Designing an antibody Fv against a lactococcin 972 family bacteriocin

How do you grip a surface where glycines and alanines offer little beyond backbone, while their neighbours carry long, flexible, charged side chains? That is the problem posed by this patch of loops and strands on a lactococcin 972 family bacteriocin from Olsenella profusa. All structures and binding outcomes here are computed, not measured.

The target sequence: MTPVSAFAATPSTDQTTVQEHGTVVDLVVPGRHVQYPSEGGTWEYGFWNAMFRSYYTVGRCHGSTAIANGRTMRSIDTAAGRRSIAEIHGLNGPMTSAQYYYRVC

The starting Fv: VH: QVQLVQSGAEVKKPGSSVKVSCKASGYTFTNVIDNWVRQAPGQGLEWMGWIIDFVNLIYYNPKFKGRVTITADKSTSTAYMELSSLRSEDTAVYYCARNLNGSDLVYWGQGTTVTVSS VL: DIVMTQSPDSLAVSLGERATINCRSSQSVLLDGSNNALEWYQQKPGQPPKLLIYKGSNRASGVPDRFSGSGSGTDFTLTISSLQAEDVAVYYCFHGYNRPLTFGGGTKVEIK

Here is the predicted structure of the unmutated complex.
């Protein structure tokens, strides 16, 4: 059972632009996945307890995003040390895919 | 009512170490952020670092690099801060401050006075 | 490191009058919208700090309406609209934007 790989969004030429990093998850593989981004901290994502979830915790301004079932839930930009929360309530269907992202500010 | 209880006052010699504990009274916290903050006599507040228990992330203020160790025991809801190689300027009140994840609330311990004198 | 600069260092205000405390951060602590990683604390002698304001402008539970926080980005203000005797304390601003977390130098508020 292989978790999907993460990839970085293309950065802009503006140094103040937030770079988002993400992955697409095959939804026949439910459960919590954990990665340790090069930006630091702990990124938790996946489908469990009836929600598509993207959570990020790091010692700098940050956020996370979940995309599933035609919905996008982008967390607010979150204070250092707090878990950013992006959740989509729903059922995991056999043809459903999800995207999960994290960012730093 | 939630209370954080810190260990008692300490008098220490230069060059020694001190370990301060901070425990929740009457409630077991999970998913917490334990901060340590100190205040020298007549001075302002200084953040020393934290441990984020739900992801085991530890950060130290670079001003204390190499001298501060922050740990936690989740089974007892107790956080610890150890400061080594004590100097007279480490004389201060040491506070723990605990945030619950997903809450804007912060709980403070009563403070622990550490006096470093020869 | 984000440096938090408070002014004034001390402030004497008559009972019932307005007290205004300023805090400037060396870089923006704006998270998004009206949410700033900025808190105000009150500390009385021999006591731990008490949270007054979080996210720049939100009063913590049990904090009287006379306390308000305003500002965004780099410039913040704590206002006590009608100073009471129990408001004599040192007030600190604090940011949680990036590590290390830092406090302002404090503002001592006294009765004139």

Binder residues are marked HC (heavy chain) or LC (light chain) and numbered sequentially along each chain, not by an antibody scheme. Residues without a chain label belong to the target.

At the start, CDR-H2 lays hydrophobic side chains around target Thr57 and Gly81, while CDR-H3 hydrogen bonds with Arg82 and Arg83. CDR-L1 covers Cys61 and Asp77 through Ala79, and CDR-L3 pairs its backbone with that of Gly59, Cys61 and Ala80. Each variant is made from, and compared with, the best design so far, which I call the parent sequence.

Swap in HC L57M + LC L31A + LC G96Y and the Fv ends up a far weaker predicted binder. In the parent sequence, HC Leu57 rests against Gly41 and Thr57, LC Leu31 covers Cys61 and Asp77 through Ala79, and LC Gly96 shares a backbone hydrogen bond with Ala80. The variant cannot be placed reliably, so its contacts are unknown. Alanine may leave a gap and tyrosine may crowd the backbone pairing, but no single replacement can be blamed.

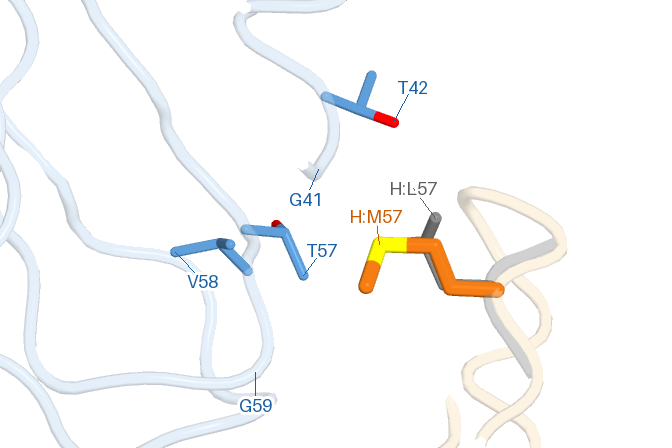
HC L57M on the parent's pose, with the old side chain gray, the new one orange, and target Gly41, Thr42, Thr57, Val58 and Gly59 blue. Throughout, dashed lines are the polar contacts of just the one model drawn; the text goes by what most predictions agree on, which may be fewer bonds.

Following HC N31E, the Fv is predicted to bind more strongly. The asparagine in CDR-H1 has no stable contact with the target, whereas glutamate forms a salt bridge with Arg83. Its extra reach and negative charge probably explain the gain. Nearby, the HC Leu100 backbone picks up a hydrogen bond to Arg82, while HC Ile33 loses its packing there. This variant becomes the parent sequence.

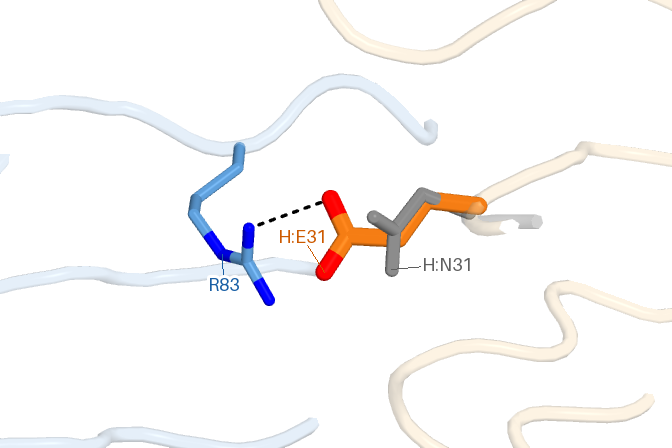
HC N31E beside target Arg83, with the old binder laid onto the new pose.

With HC W50Y, modelled binding comes out far weaker than for the parent sequence. This CDR-H2 tryptophan lies against Gly59, Ala80 and Gly81, and the tyrosine variant gives no dependable structure of the complex. My inference is that such small residues leave a flat surface that the broad indole covers better than a single ring can.

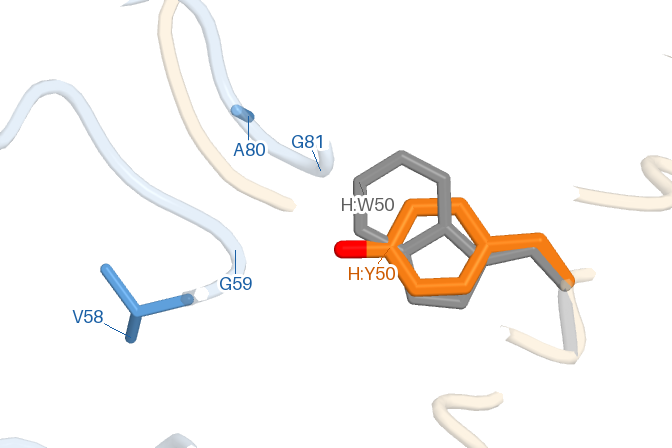
HC W50Y on the parent's pose, with target Val58, Gly59, Ala80 and Gly81.

Next to the parent sequence, the HC I52Y + LC L31S + LC G96W variant is predicted to bind much worse. HC Ile52 normally sits against Thr57 and Gly81, LC Leu31 against Cys61 and the Asp77 loop, and LC Gly96 bonds to the Ala80 backbone. No trustworthy pose emerges. Added bulk and lost hydrophobic surface are both plausible causes, and this variant cannot separate them.

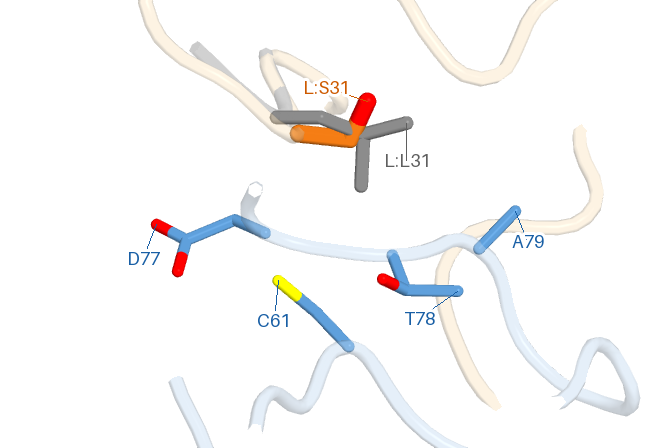
LC L31S on the parent's pose, with target Cys61, Asp77, Thr78 and Ala79.

HC I52E, applied to the parent sequence, yields a far looser predicted binder. Again the new contacts cannot be read. The isoleucine's partners, Thr57 and Gly81, offer no positive charge, so a carboxylate here would probably shed water and get little in return.

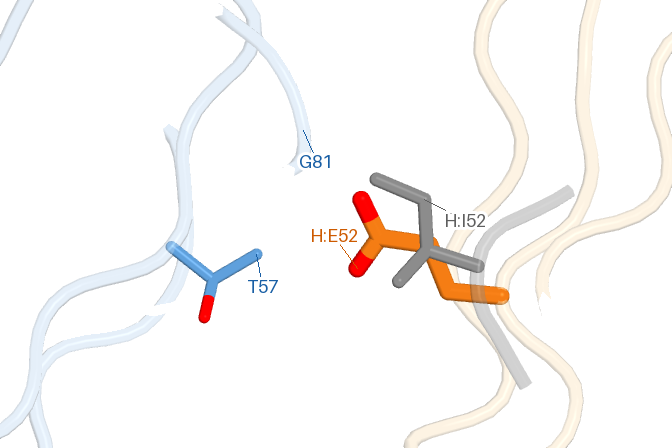
HC I52E on the parent's pose, with target Thr57 and Gly81.

Swap in HC I52V + HC L100I + HC N101Q and the Fv ends up a stronger binder in the model. In CDR-H3, HC Asn101 only grazes Arg82 and Arg83 in the parent sequence, but the longer glutamine lies against Arg83 and hydrogen bonds to its backbone. HC Ile100 keeps the backbone bond to Arg82, and HC Val52 touches Thr57 and Gly81 more lightly than isoleucine does. The glutamine is a tempting explanation, though it is never tested alone. All three replacements are carried forward.

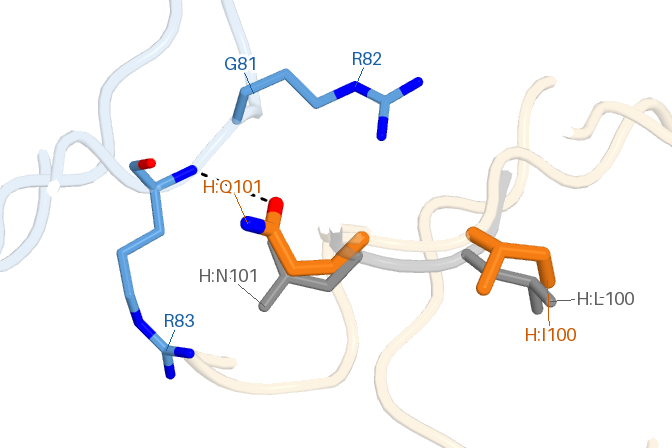
HC N101Q and HC L100I with target Gly81, Arg82 and Arg83.

Following HC Y59D, the Fv is expected to bind more strongly. The CDR-H2 tyrosine presses on target Gly59, which the aspartate hardly reaches. Meanwhile LC Arg99 gains a hydrogen bond to the Gly59 backbone, LC Asp32 no longer sits close to the like charge of Asp77, and HC Leu57 loses contact with Gly41. The benefit therefore seems indirect, perhaps because the smaller, acidic residue helps position LC Arg99. This replacement joins the parent sequence.

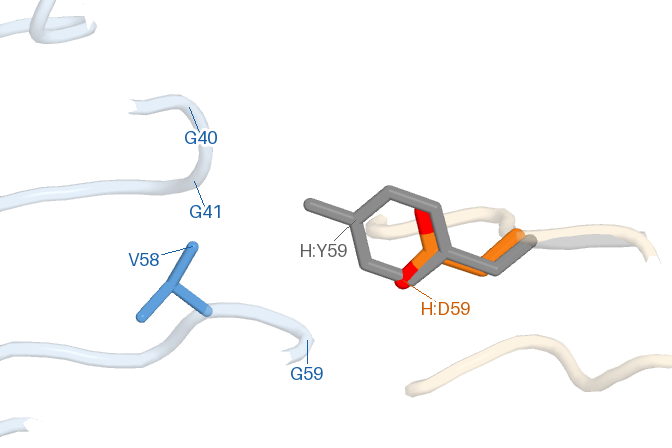
HC Y59D with target Gly40, Gly41, Val58 and Gly59.

With HC F54E + LC L31Y + LC R99S, computed binding comes out far weaker than for the parent sequence. HC Glu54 forms a salt bridge with Arg83, but the phenylalanine's packing against Thr57 and Arg83 is gone, and HC Gln101 leaves Arg83 for the Gly81 backbone. LC Tyr31 misses Cys61, and LC Ser99 keeps the backbone pairing with Gly59 but lacks the arginine's additional hydrogen bond. The new charge pair apparently cannot cover these combined losses.

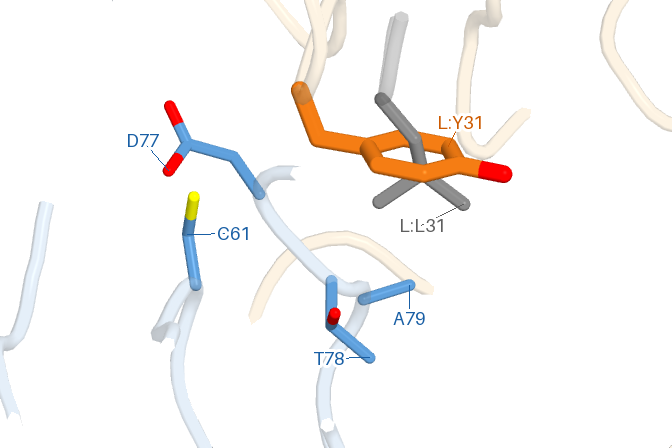
LC L31Y with target Cys61, Asp77, Thr78 and Ala79.

Next to the parent sequence, the LC L31S variant binds far worse in the prediction. Leucine spans Cys61, Asp77, Thr78 and Ala79, while serine reaches only Asp77. HC Ile33 also loses its contact with Arg82. A small polar side chain seems unable to cover this patch.

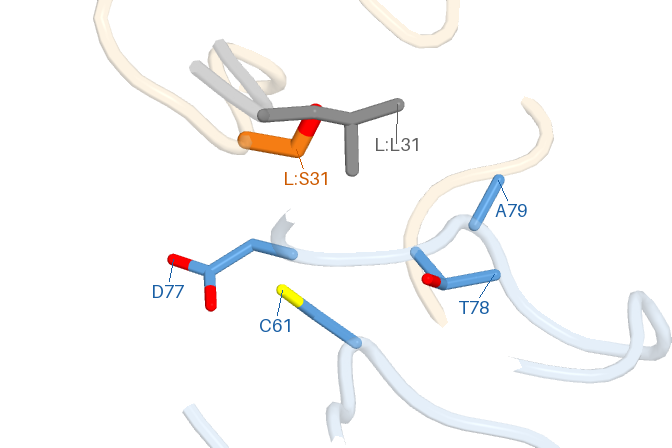
LC L31S with target Cys61, Asp77, Thr78 and Ala79.

HC I33Y + HC W50S + HC Q101D, applied together, yield a much looser modelled binder. HC Tyr33 still lies against Arg82, and HC Asp101 trades the hydrogen bond to the Arg83 backbone for a salt bridge with that residue. HC Ser50 loses the tryptophan's hold on Ala80 and Gly81. Among other shifts, HC Phe54 leaves Thr57 and HC Ile100 loses its bond to Arg82. Removing the indole probably contributes, given the HC W50Y result, but the other replacements may cost something too.

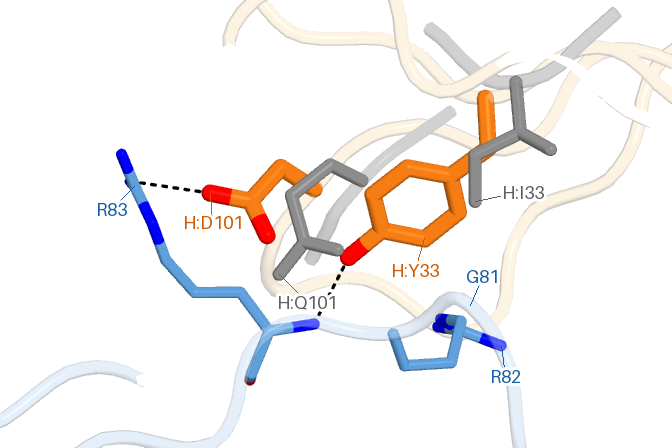
HC I33Y and HC Q101D with target Gly81, Arg82 and Arg83.

Swap in LC L31Y alone and the Fv ends up a weaker predicted binder. Tyrosine keeps the contacts with Asp77 through Ala79 but loses Cys61, and neighbouring LC Asp32 shifts from Ile76 to Asp77. The penalty is smaller than for serine, which suggests that a large side chain does part of leucine's job even when its shape fits less well.

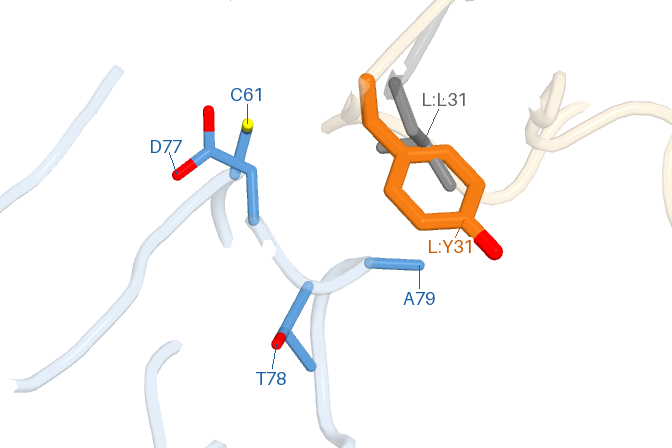
LC L31Y with target Cys61, Asp77, Thr78 and Ala79, the old binder laid onto the new pose.

Following LC D32S, the Fv is predicted to bind about as strongly as before. The aspartate leans on Ile76, whereas serine just brushes Ile76 and Asp77. That contact appears to be worth little, and the parent sequence keeps its aspartate.

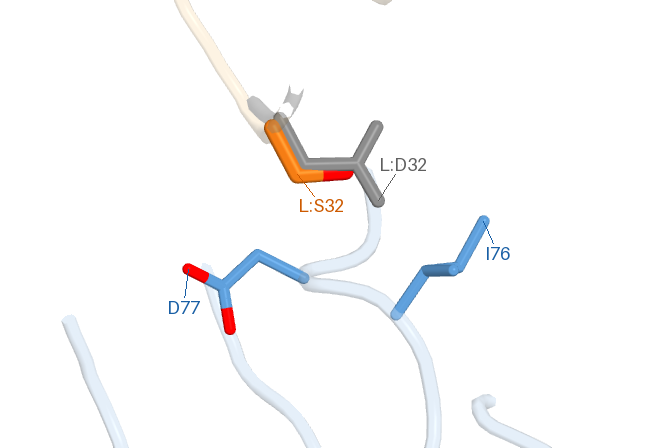
LC D32S with target Ile76 and Asp77.

With HC N99M + LC L31F + LC D32Y, predicted binding comes out far weaker than for the parent sequence. HC Met99 skims Arg82 as the asparagine does, LC Phe31 keeps all of leucine's partners, and LC Tyr32 exchanges the Ile76 contact for a hydrogen bond from its backbone to Asp77. These contacts do not explain so large a drop.

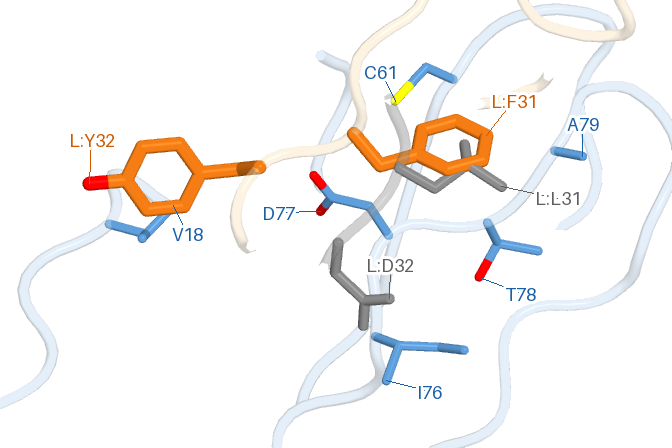
LC L31F and LC D32Y with target Val18, Cys61 and Ile76 through Ala79.

Next to the parent sequence, the LC L31P variant is computed to bind much worse. Proline makes no lasting contact with the target, so the packing against Cys61 and Asp77 through Ala79 disappears. Its ring has little reach and restricts the backbone, which may also reshape CDR-L1.

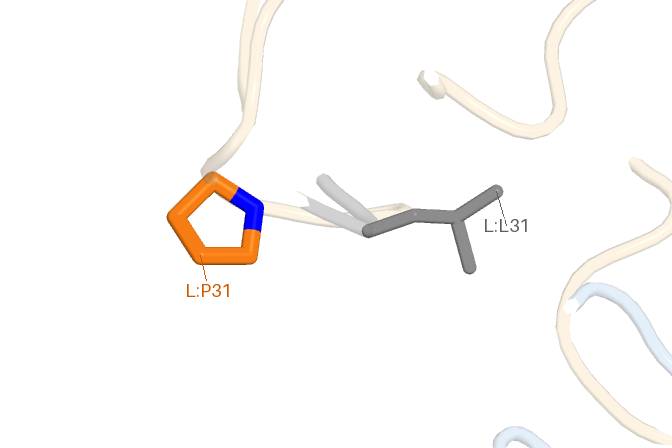
LC L31P, with the old binder laid onto the new pose and no target residue near enough to draw.

HC S103N, applied to the parent sequence, yields a roughly equivalent predicted binder. Both residues hydrogen bond to Arg82 through their own backbone, which probably explains the tolerance, although HC Ile33 loses its packing against that arginine. The serine stays.

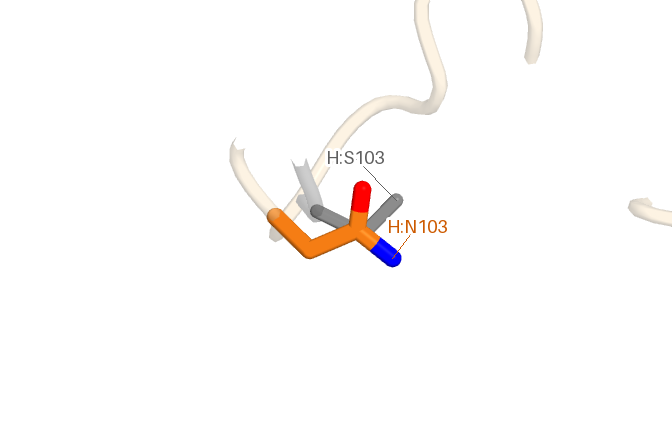
HC S103N, with no target residue near enough to draw.

The best design overall carries HC N31E + HC I52V + HC Y59D + HC L100I + HC N101Q, with the light chain unchanged. It is predicted to bind far better than the starting Fv, and its interface is modelled with confidence.

Its sequence: VH: QVQLVQSGAEVKKPGSSVKVSCKASGYTFTEVIDNWVRQAPGQGLEWMGWIVDFVNLIDYNPKFKGRVTITADKSTSTAYMELSSLRSEDTAVYYCARNIQGSDLVYWGQGTTVTVSS VL: DIVMTQSPDSLAVSLGERATINCRSSQSVLLDGSNNALEWYQQKPGQPPKLLIYKGSNRASGVPDRFSGSGSGTDFTLTISSLQAEDVAVYYCFHGYNRPLTFGGGTKVEIK

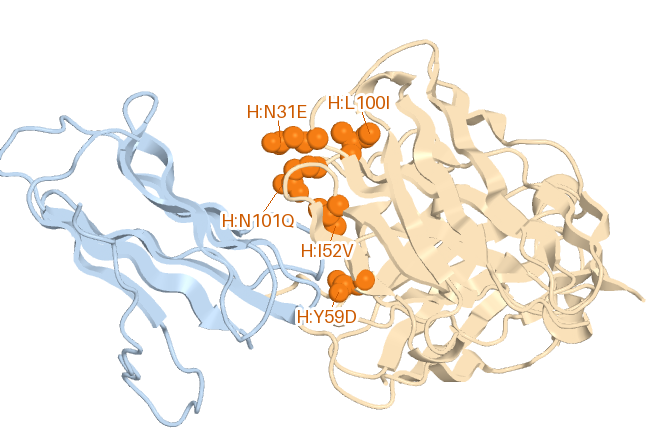
The whole final complex, with the target pale blue, the binder pale orange and the side chains that differ from the start as orange spheres.

So what does this target want? The predictions favor well-fitted hydrophobic cover for its small residues: tryptophan at HC 50 over Ala80 and Gly81, and leucine at LC 31 over Cys61 and Asp77 through Ala79. The best design also keeps HC Phe54, HC Val55 and HC Leu57 around Thr57, and LC Gly96 through LC Arg99 bonded to the target backbone, although none of these is tested alone.

Around Arg82 and Arg83, the predictions favor polar side chains with reach: glutamate at HC 31, and glutamine at HC 101 in the company of HC Val52 and HC Ile100. They also prefer aspartate to tyrosine at HC 59, while LC 32 tolerates serine and HC 103 tolerates asparagine.

They disfavor shrinking HC Trp50, putting an acid at HC 52, and replacing LC Leu31 with serine, proline or tyrosine. Aromatics at LC 96 are suspect, though seen only in combinations. Finally, a new salt bridge to Arg83 does not rescue predicted binding in the variants that also give up hydrophobic packing and hydrogen bonds.